Designing a minibinder against a protein-glutamate methylesterase

An arginine projects from a helix at this site, a positive charge beside a patch of leucine, isoleucine and methionine side chains. The target is a protein-glutamate methylesterase from Cytophagales, or possibly one domain of it, and the binder has 64 residues. All structures and effects here are computed, and none has been confirmed by experiment.

Target: MDKSTFYPIVGIGFSAGGIEALLTFLTHLPKPAGASFVIIPQLSIDDESLLDKMLKRCTHLHISWINNGVIPKPERAYLLPPGHQLDFKNQAFLLRPYLSQHKTNQMIDRGFTALAYAFQRRVIGIVLSGTGKDGLSGVKAIEKQGGIVFVQHPETALFQSMPASIIAENHPDMVATPEELAEILTRML

Starting binder: EDDIEIYLKFFKKLLKKIREKYGKDPDKDQAEEAIKELVKENKIDPEEYDEIEEFIFMEFRIEN

Folding the sequences together gives this model.
């Protein structure tokens, strides 16, 4: 069994209150984590430097902004830049410009759907704290393509409605605290 | 690594305090008041105020 050719692609979607949950999740990962991470915030980020700085302070993972043509690699976390939607071509990142301000509430849905189609059963989708229902159709796409879905336990989320909507409409494979989700991921790898 | 854990515990404490006192929709002044209060209580360097505020504004979707 050759570990160099298999690793999950972990998509992480969140909005309000999700930065703290994300940081907690990442700090509880081992070194090596054994996975590639794609960070899909649904936040209004005018200054991209803060989230990047906080991530770099809190994890051993190599943090970078998503760039076109890059195939996600293990031990790296890729941050979706503002103003862009996530897609893939031949399993390489493809950023699509977001020309309309009308659909920012679908950022997680679109990113998760792109991951599901590109990587199918390799995908683990994680939904953390947030408002609204972004991520719900994306989670369904992940499951349909054979991926796994984790959700932050709503009682531990600063904003419960995003994780709660997933649980209400879906049967996630795990519902747990961010710390526990990191532990569960580690045991699977 | 120990610094990271202290950093996160402070942010978790701050988020919880704001949520308990002001709910899900604190305004800018309410958030600033809570930040100043907790920073003083924990003897956090005043130079970190702006970064802490920006984090709280992002977490609660407070417009600057």

The binder meets the target mainly through its first and third helices. Each variant is made from, and compared with, the best design so far, called the template.

1. Does E51I make the binder stickier? Yes, it is predicted to be far stickier. In the third helix, E51 lies against the target's L50 and forms a salt bridge with its R57. Isoleucine gives up the bridge but touches the target's L50, K53 and M54, so this largely greasy spot seems to suit a hydrocarbon better than a charge. This variant becomes the template.

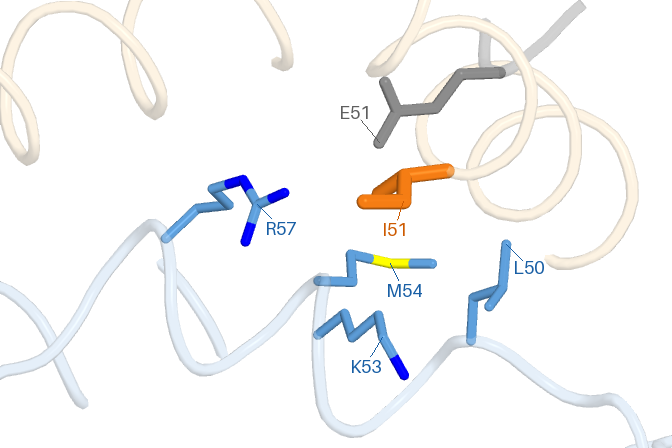
E51I beside target L50, K53, M54 and R57, with the old side chain gray, the new one orange and target residues blue. Each close-up shows one of several predicted models, with close polar atoms joined by dashes; the description keeps to bonds found in a majority of the models.

2. What do R19N, E54D and R61V do to binding? They impair it in the prediction, and the binder shifts position. N19 loses the arginine's contact with target L158, and V61 trades target A16, T131 and F159 for I45. In the third helix, E54 hydrogen-bonds to target S49 and the L50 backbone, whereas D54 only grazes L50. All the new side chains are shorter, so lost reach may be a shared cause.

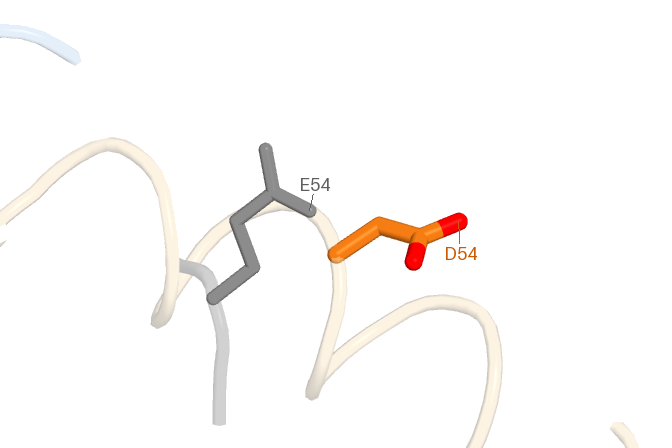
E54D, with the old binder laid onto the new pose and no target residue close enough to draw.

3. Do Y7F, L8D and K12R leave binding better or worse? Worse, as modelled. In the first helix, F7 still touches target R57, and R12 keeps the lysine's salt bridge to target E20 and hydrogen bond to T24. D8, however, loses the leucine's hold on target L23, T24 and T27. A charge on that partly nonpolar surface is the likeliest cause, though it is not tested alone.

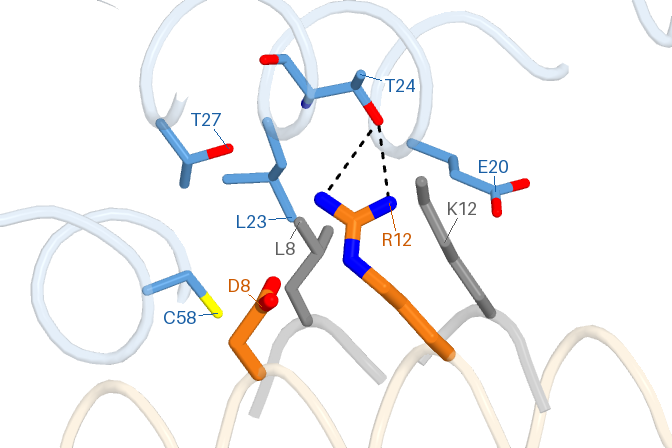
K12R and L8D with target E20, L23, T24, T27 and C58.

4. Would a variant with Y7I, L8G and E48M be preferred over the template? No, the template is predicted to bind far better. I7 and M48 both touch target R57, but the salt bridge from E48 in the third helix is gone. G8 has no side chain to cover target L23, T24 and T27, and glycine also tends to loosen helices. Any of these changes could contribute.

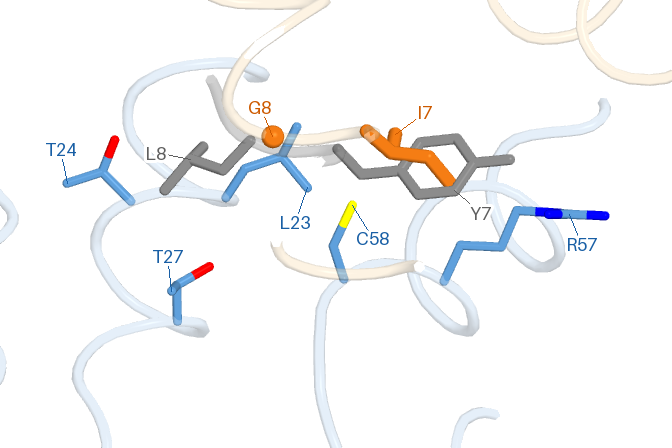
L8G and Y7I with target L23, T24, T27, R57 and C58.

5. After E5F, K24Y and E59L, does binding go down? Yes, predicted binding falls steeply, and the binder cannot be placed reliably. In the template, E5 has no lasting target contact, while the loop residue K24 meets target L158 and F159. E59, late in the third helix, hydrogen-bonds to the target backbone from G17 to E20. A leucine side chain cannot accept such bonds, which makes E59L a plausible but unproven cause.

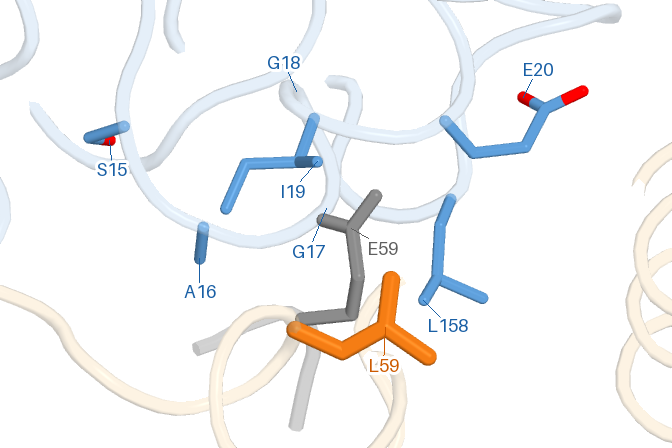
E59L with target S15 through E20 and L158.

6. Do I4R, K24L and E48D make the binder stickier? Yes, stickier by prediction. Early in the first helix, R4 gives up the isoleucine's contact with target T27, stays against C58 and T59, and hydrogen-bonds to H60. L24 loses a hydrogen bond to the target's L158 backbone but lies against L158 and F159, natural partners for leucine. D48 keeps the salt bridge to target R57. The credit cannot be divided, and all three mutations enter the template.

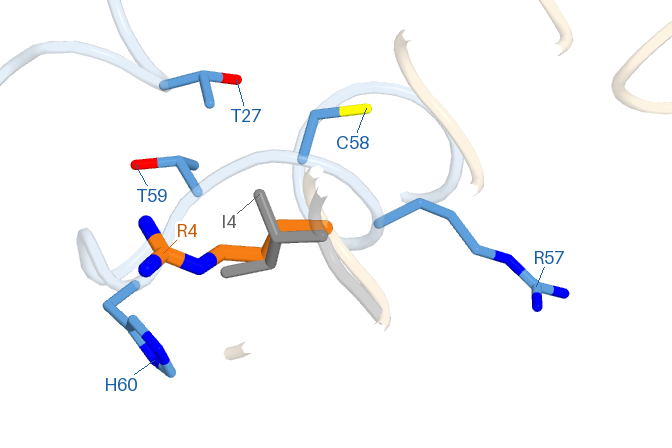
I4R with target T27, R57, C58, T59 and H60.

7. What does L38I do to binding? It has about no predicted effect. Position 38 lies in the second helix, and neither side chain makes lasting contact with the target. The binder's F11 loses touch with target C58 at no evident cost. The template keeps L38.

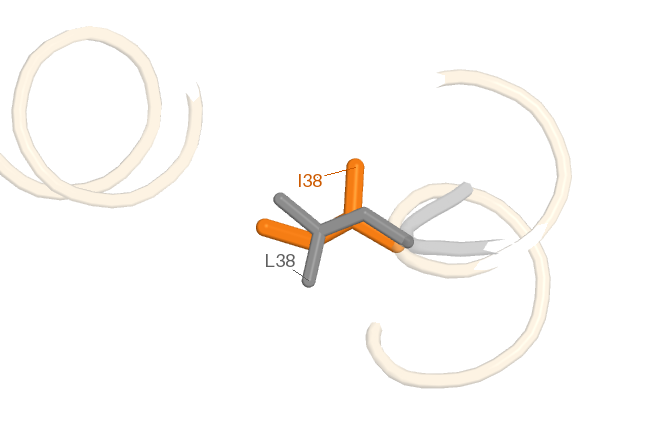
L38I, with no target residue close enough to draw.

8. Do D2T, R4H and L15V leave binding better or worse? Better, as modelled. Position 2 stays clear of the target. H4 loses the arginine's hydrogen bond but rests against target R57, C58, T59 and H60. In the first helix, V15 touches target L158, whereas L15 touched E20. The binder's F60 also gains contact with L158, while its K12 loses the salt bridge to E20. Fuller nonpolar cover of L158 may explain the gain, and all three mutations are carried forward.

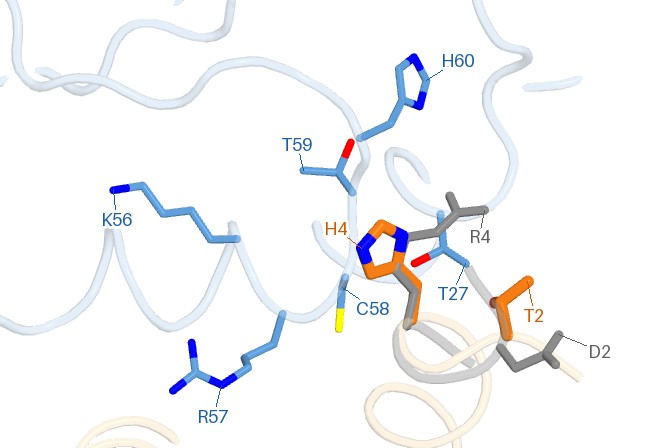
R4H and D2T with target T27 and K56 through H60.

9. Would a variant with F11A, I35A and M58L be preferred? No, the template is expected to bind far better. In the first helix, A11 loses the ring's contacts with target L23 and C58 and touches E20 instead. Position 35 stays off the target. In the third helix, L58 keeps target I19 but exchanges L43 and I45 for L50, L51 and M54. The whole binder shifts, perhaps because its nonpolar face no longer fits.

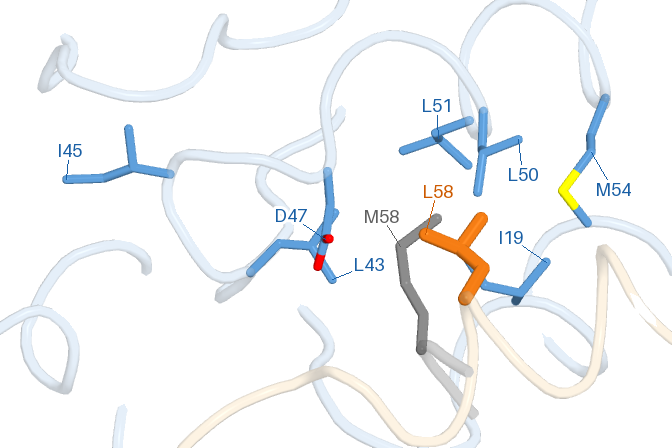
M58L with target I19, L43, I45, D47, L50, L51 and M54.

10. After H4R, K17R and E53F, does binding go down? No, predicted binding stays about level. R4 keeps target C58, T59 and H60, leaves R57 and hydrogen-bonds to the T59 backbone. Binder positions 17 and 53 make no lasting target contact before or after. Position 4 seems to accept either residue, which hints that histidine is not the main source of the gain in variant 8. The template is unchanged.

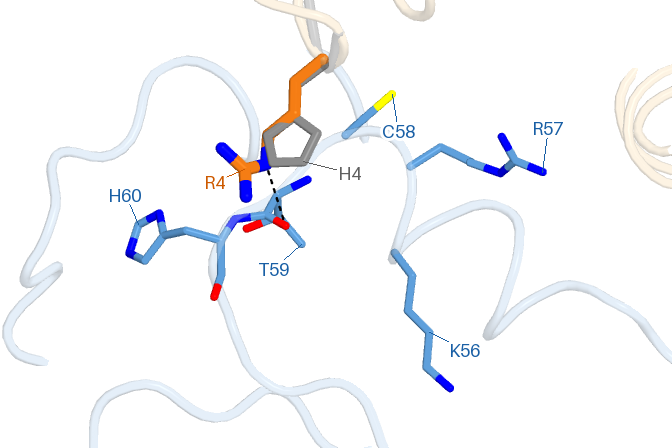
H4R with target K56 through H60.

11. Does F55L make the binder stickier? No, it is predicted to be far less sticky. In the template's third helix, F55 rests against target I19, E20 and M54. With leucine, no dependable placement emerges. Since both residues are hydrophobic, the size and flat shape of the ring probably matter.

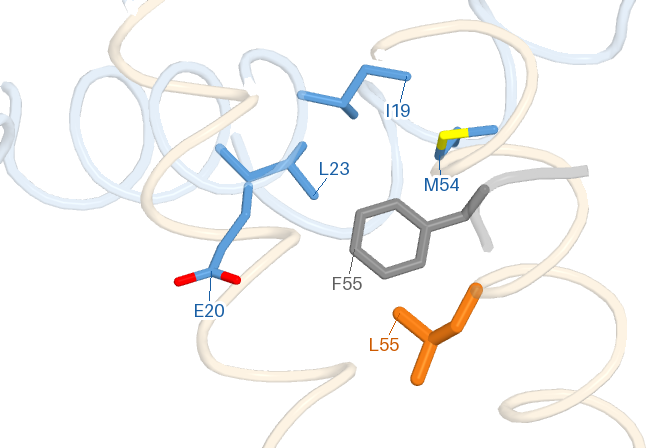
F55L laid onto the earlier design's pose, with target I19, E20, L23 and M54.

12. What does M58L alone do to binding? It severely impairs predicted binding and leaves the binder's position uncertain. M58 reaches among target I19, L43 and I45, where a flexible, unbranched chain may fit better than a forked one. This mutation could by itself account for the loss in variant 9.

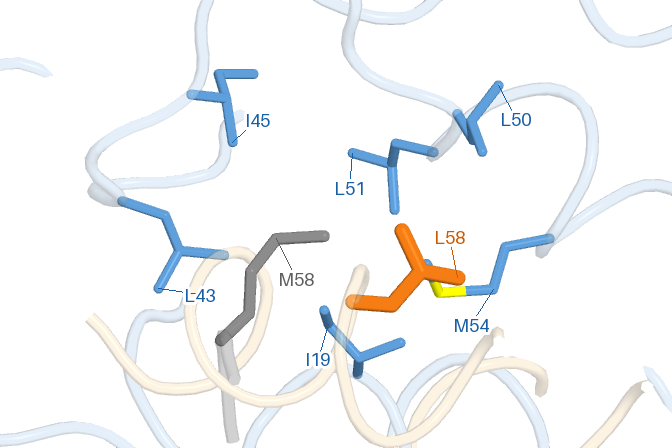
M58L laid onto the earlier design's pose, with target I19, L43, I45, L50, L51 and M54.

13. Does E54Q leave binding better or worse? Far worse in the prediction, with no trustworthy arrangement of the complex. The binder's E54 touches target S49, L50 and M54, and hydrogen-bonds to S49 and the L50 backbone. Glutamine has the same reach without the charge, while the aspartate in variant 2 has the charge without the reach. Together they suggest that both are needed.

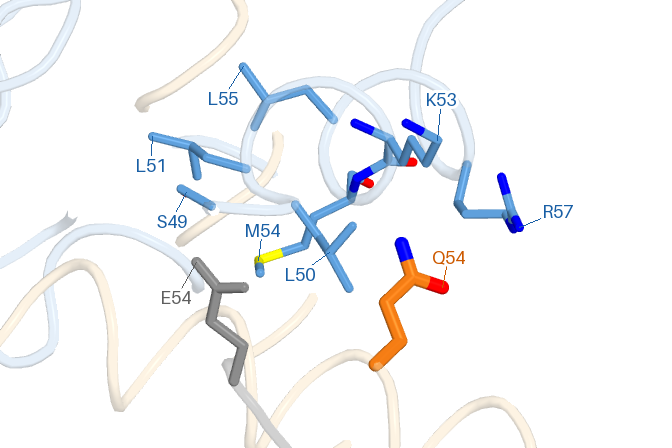
E54Q laid onto the earlier design's pose, with target S49, L50, L51, K53, M54, L55 and R57.

14. Would a variant with D3F, K12Q and E59L be preferred? No, the template is predicted to bind far better, and the variant finds no convincing position. In the template, D3 only brushes target R57, and K12 touches target E20 and hydrogen-bonds to T24. E59L, shared with variant 5, again removes the carboxylate facing the target backbone. That deepens the suspicion without isolating the cause.

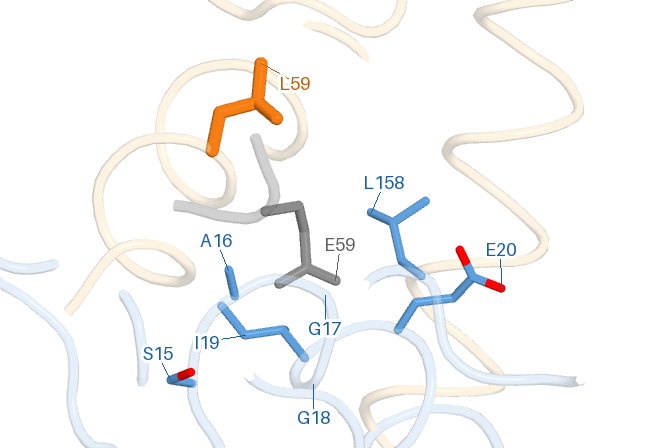
E59L laid onto the earlier design's pose, with target S15 through E20 and L158.

15. After D48E, does binding go down? Yes, predicted binding drops sharply. The salt bridge to target R57 disappears and the binder shifts, with H4 leaving target H60 and L8 leaving L23 and T27. Yet glutamate forms this same bridge in an earlier template. The preference for aspartate may therefore depend on the other mutations made since.

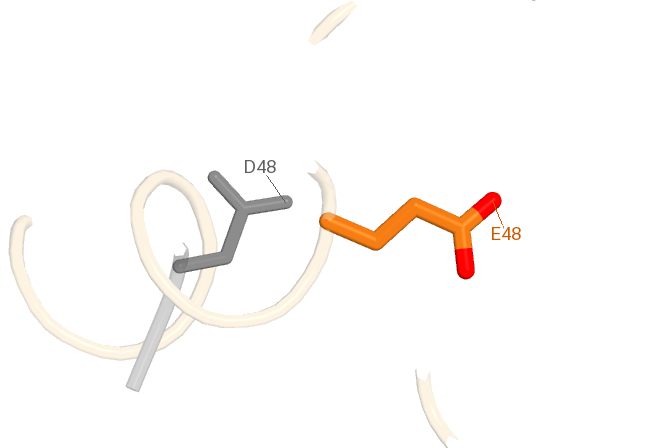
D48E, with the old binder laid onto the new pose and no target residue close enough to draw.

16. Does E59D make the binder stickier? No, it is far less sticky as modelled. D59 keeps the hydrogen bonds to the target backbone from G17 to E20, so its own contacts do not explain the loss. Elsewhere, the binder's H4, F11 and E54 lose touch with target H60, C58 and M54, respectively. The shorter side chain may hold its bonds at the expense of the wider fit.

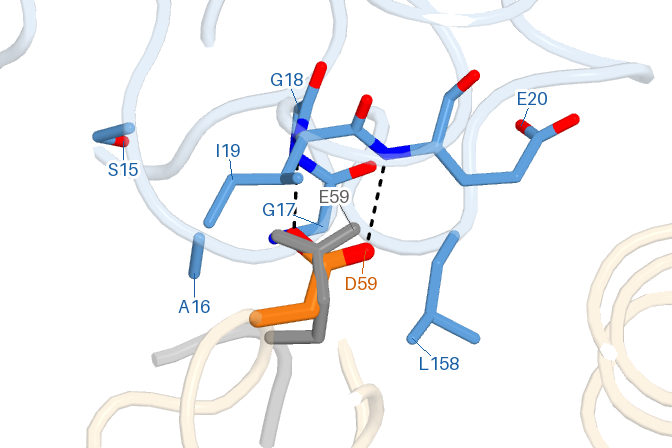
E59D with target S15 through E20 and L158.

The best design overall is variant 8, which is predicted to bind far better than the start. It carries D2T, I4H, L15V, K24L, E48D and E51I, and its interface is modelled with confidence.

Final binder: ETDHEIYLKFFKKLVKKIREKYGLDPDKDQAEEAIKELVKENKIDPEDYDIIEEFIFMEFRIEN

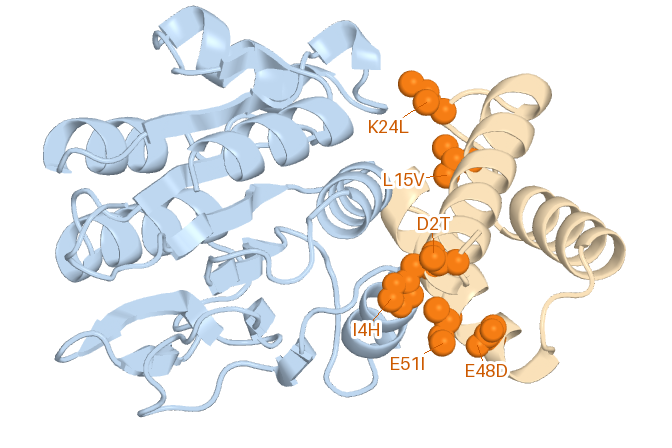
The final complex, with the target pale blue, the binder pale orange and side chains that differ from the start as orange spheres.

For this target, the predictions favor a third helix that combines closely fitted nonpolar residues with well-placed acids. The nonpolar set is I51 against target L50 and M54, an aromatic F55 against I19 and M54, and an unbranched M58 among I19, L43 and I45. The acids are E54 at target S49 and L50, E59 at the G17 to E20 backbone and, in this design, D48 at R57.

With less certainty, because these positions change only in groups, the predictions favor bulky hydrophobic residues at binder positions 8 and 11 against target L23, and V15 and L24 against target L158. Histidine or arginine serves at binder position 4, and positions 17, 38 and 53 tolerate the mutations tried.

The changes to avoid are aspartate or glycine at binder position 8, a return to glutamate at 51, and seemingly conservative swaps at 48, 54, 55, 58 and 59, where small differences in length, shape or charge bring large predicted losses.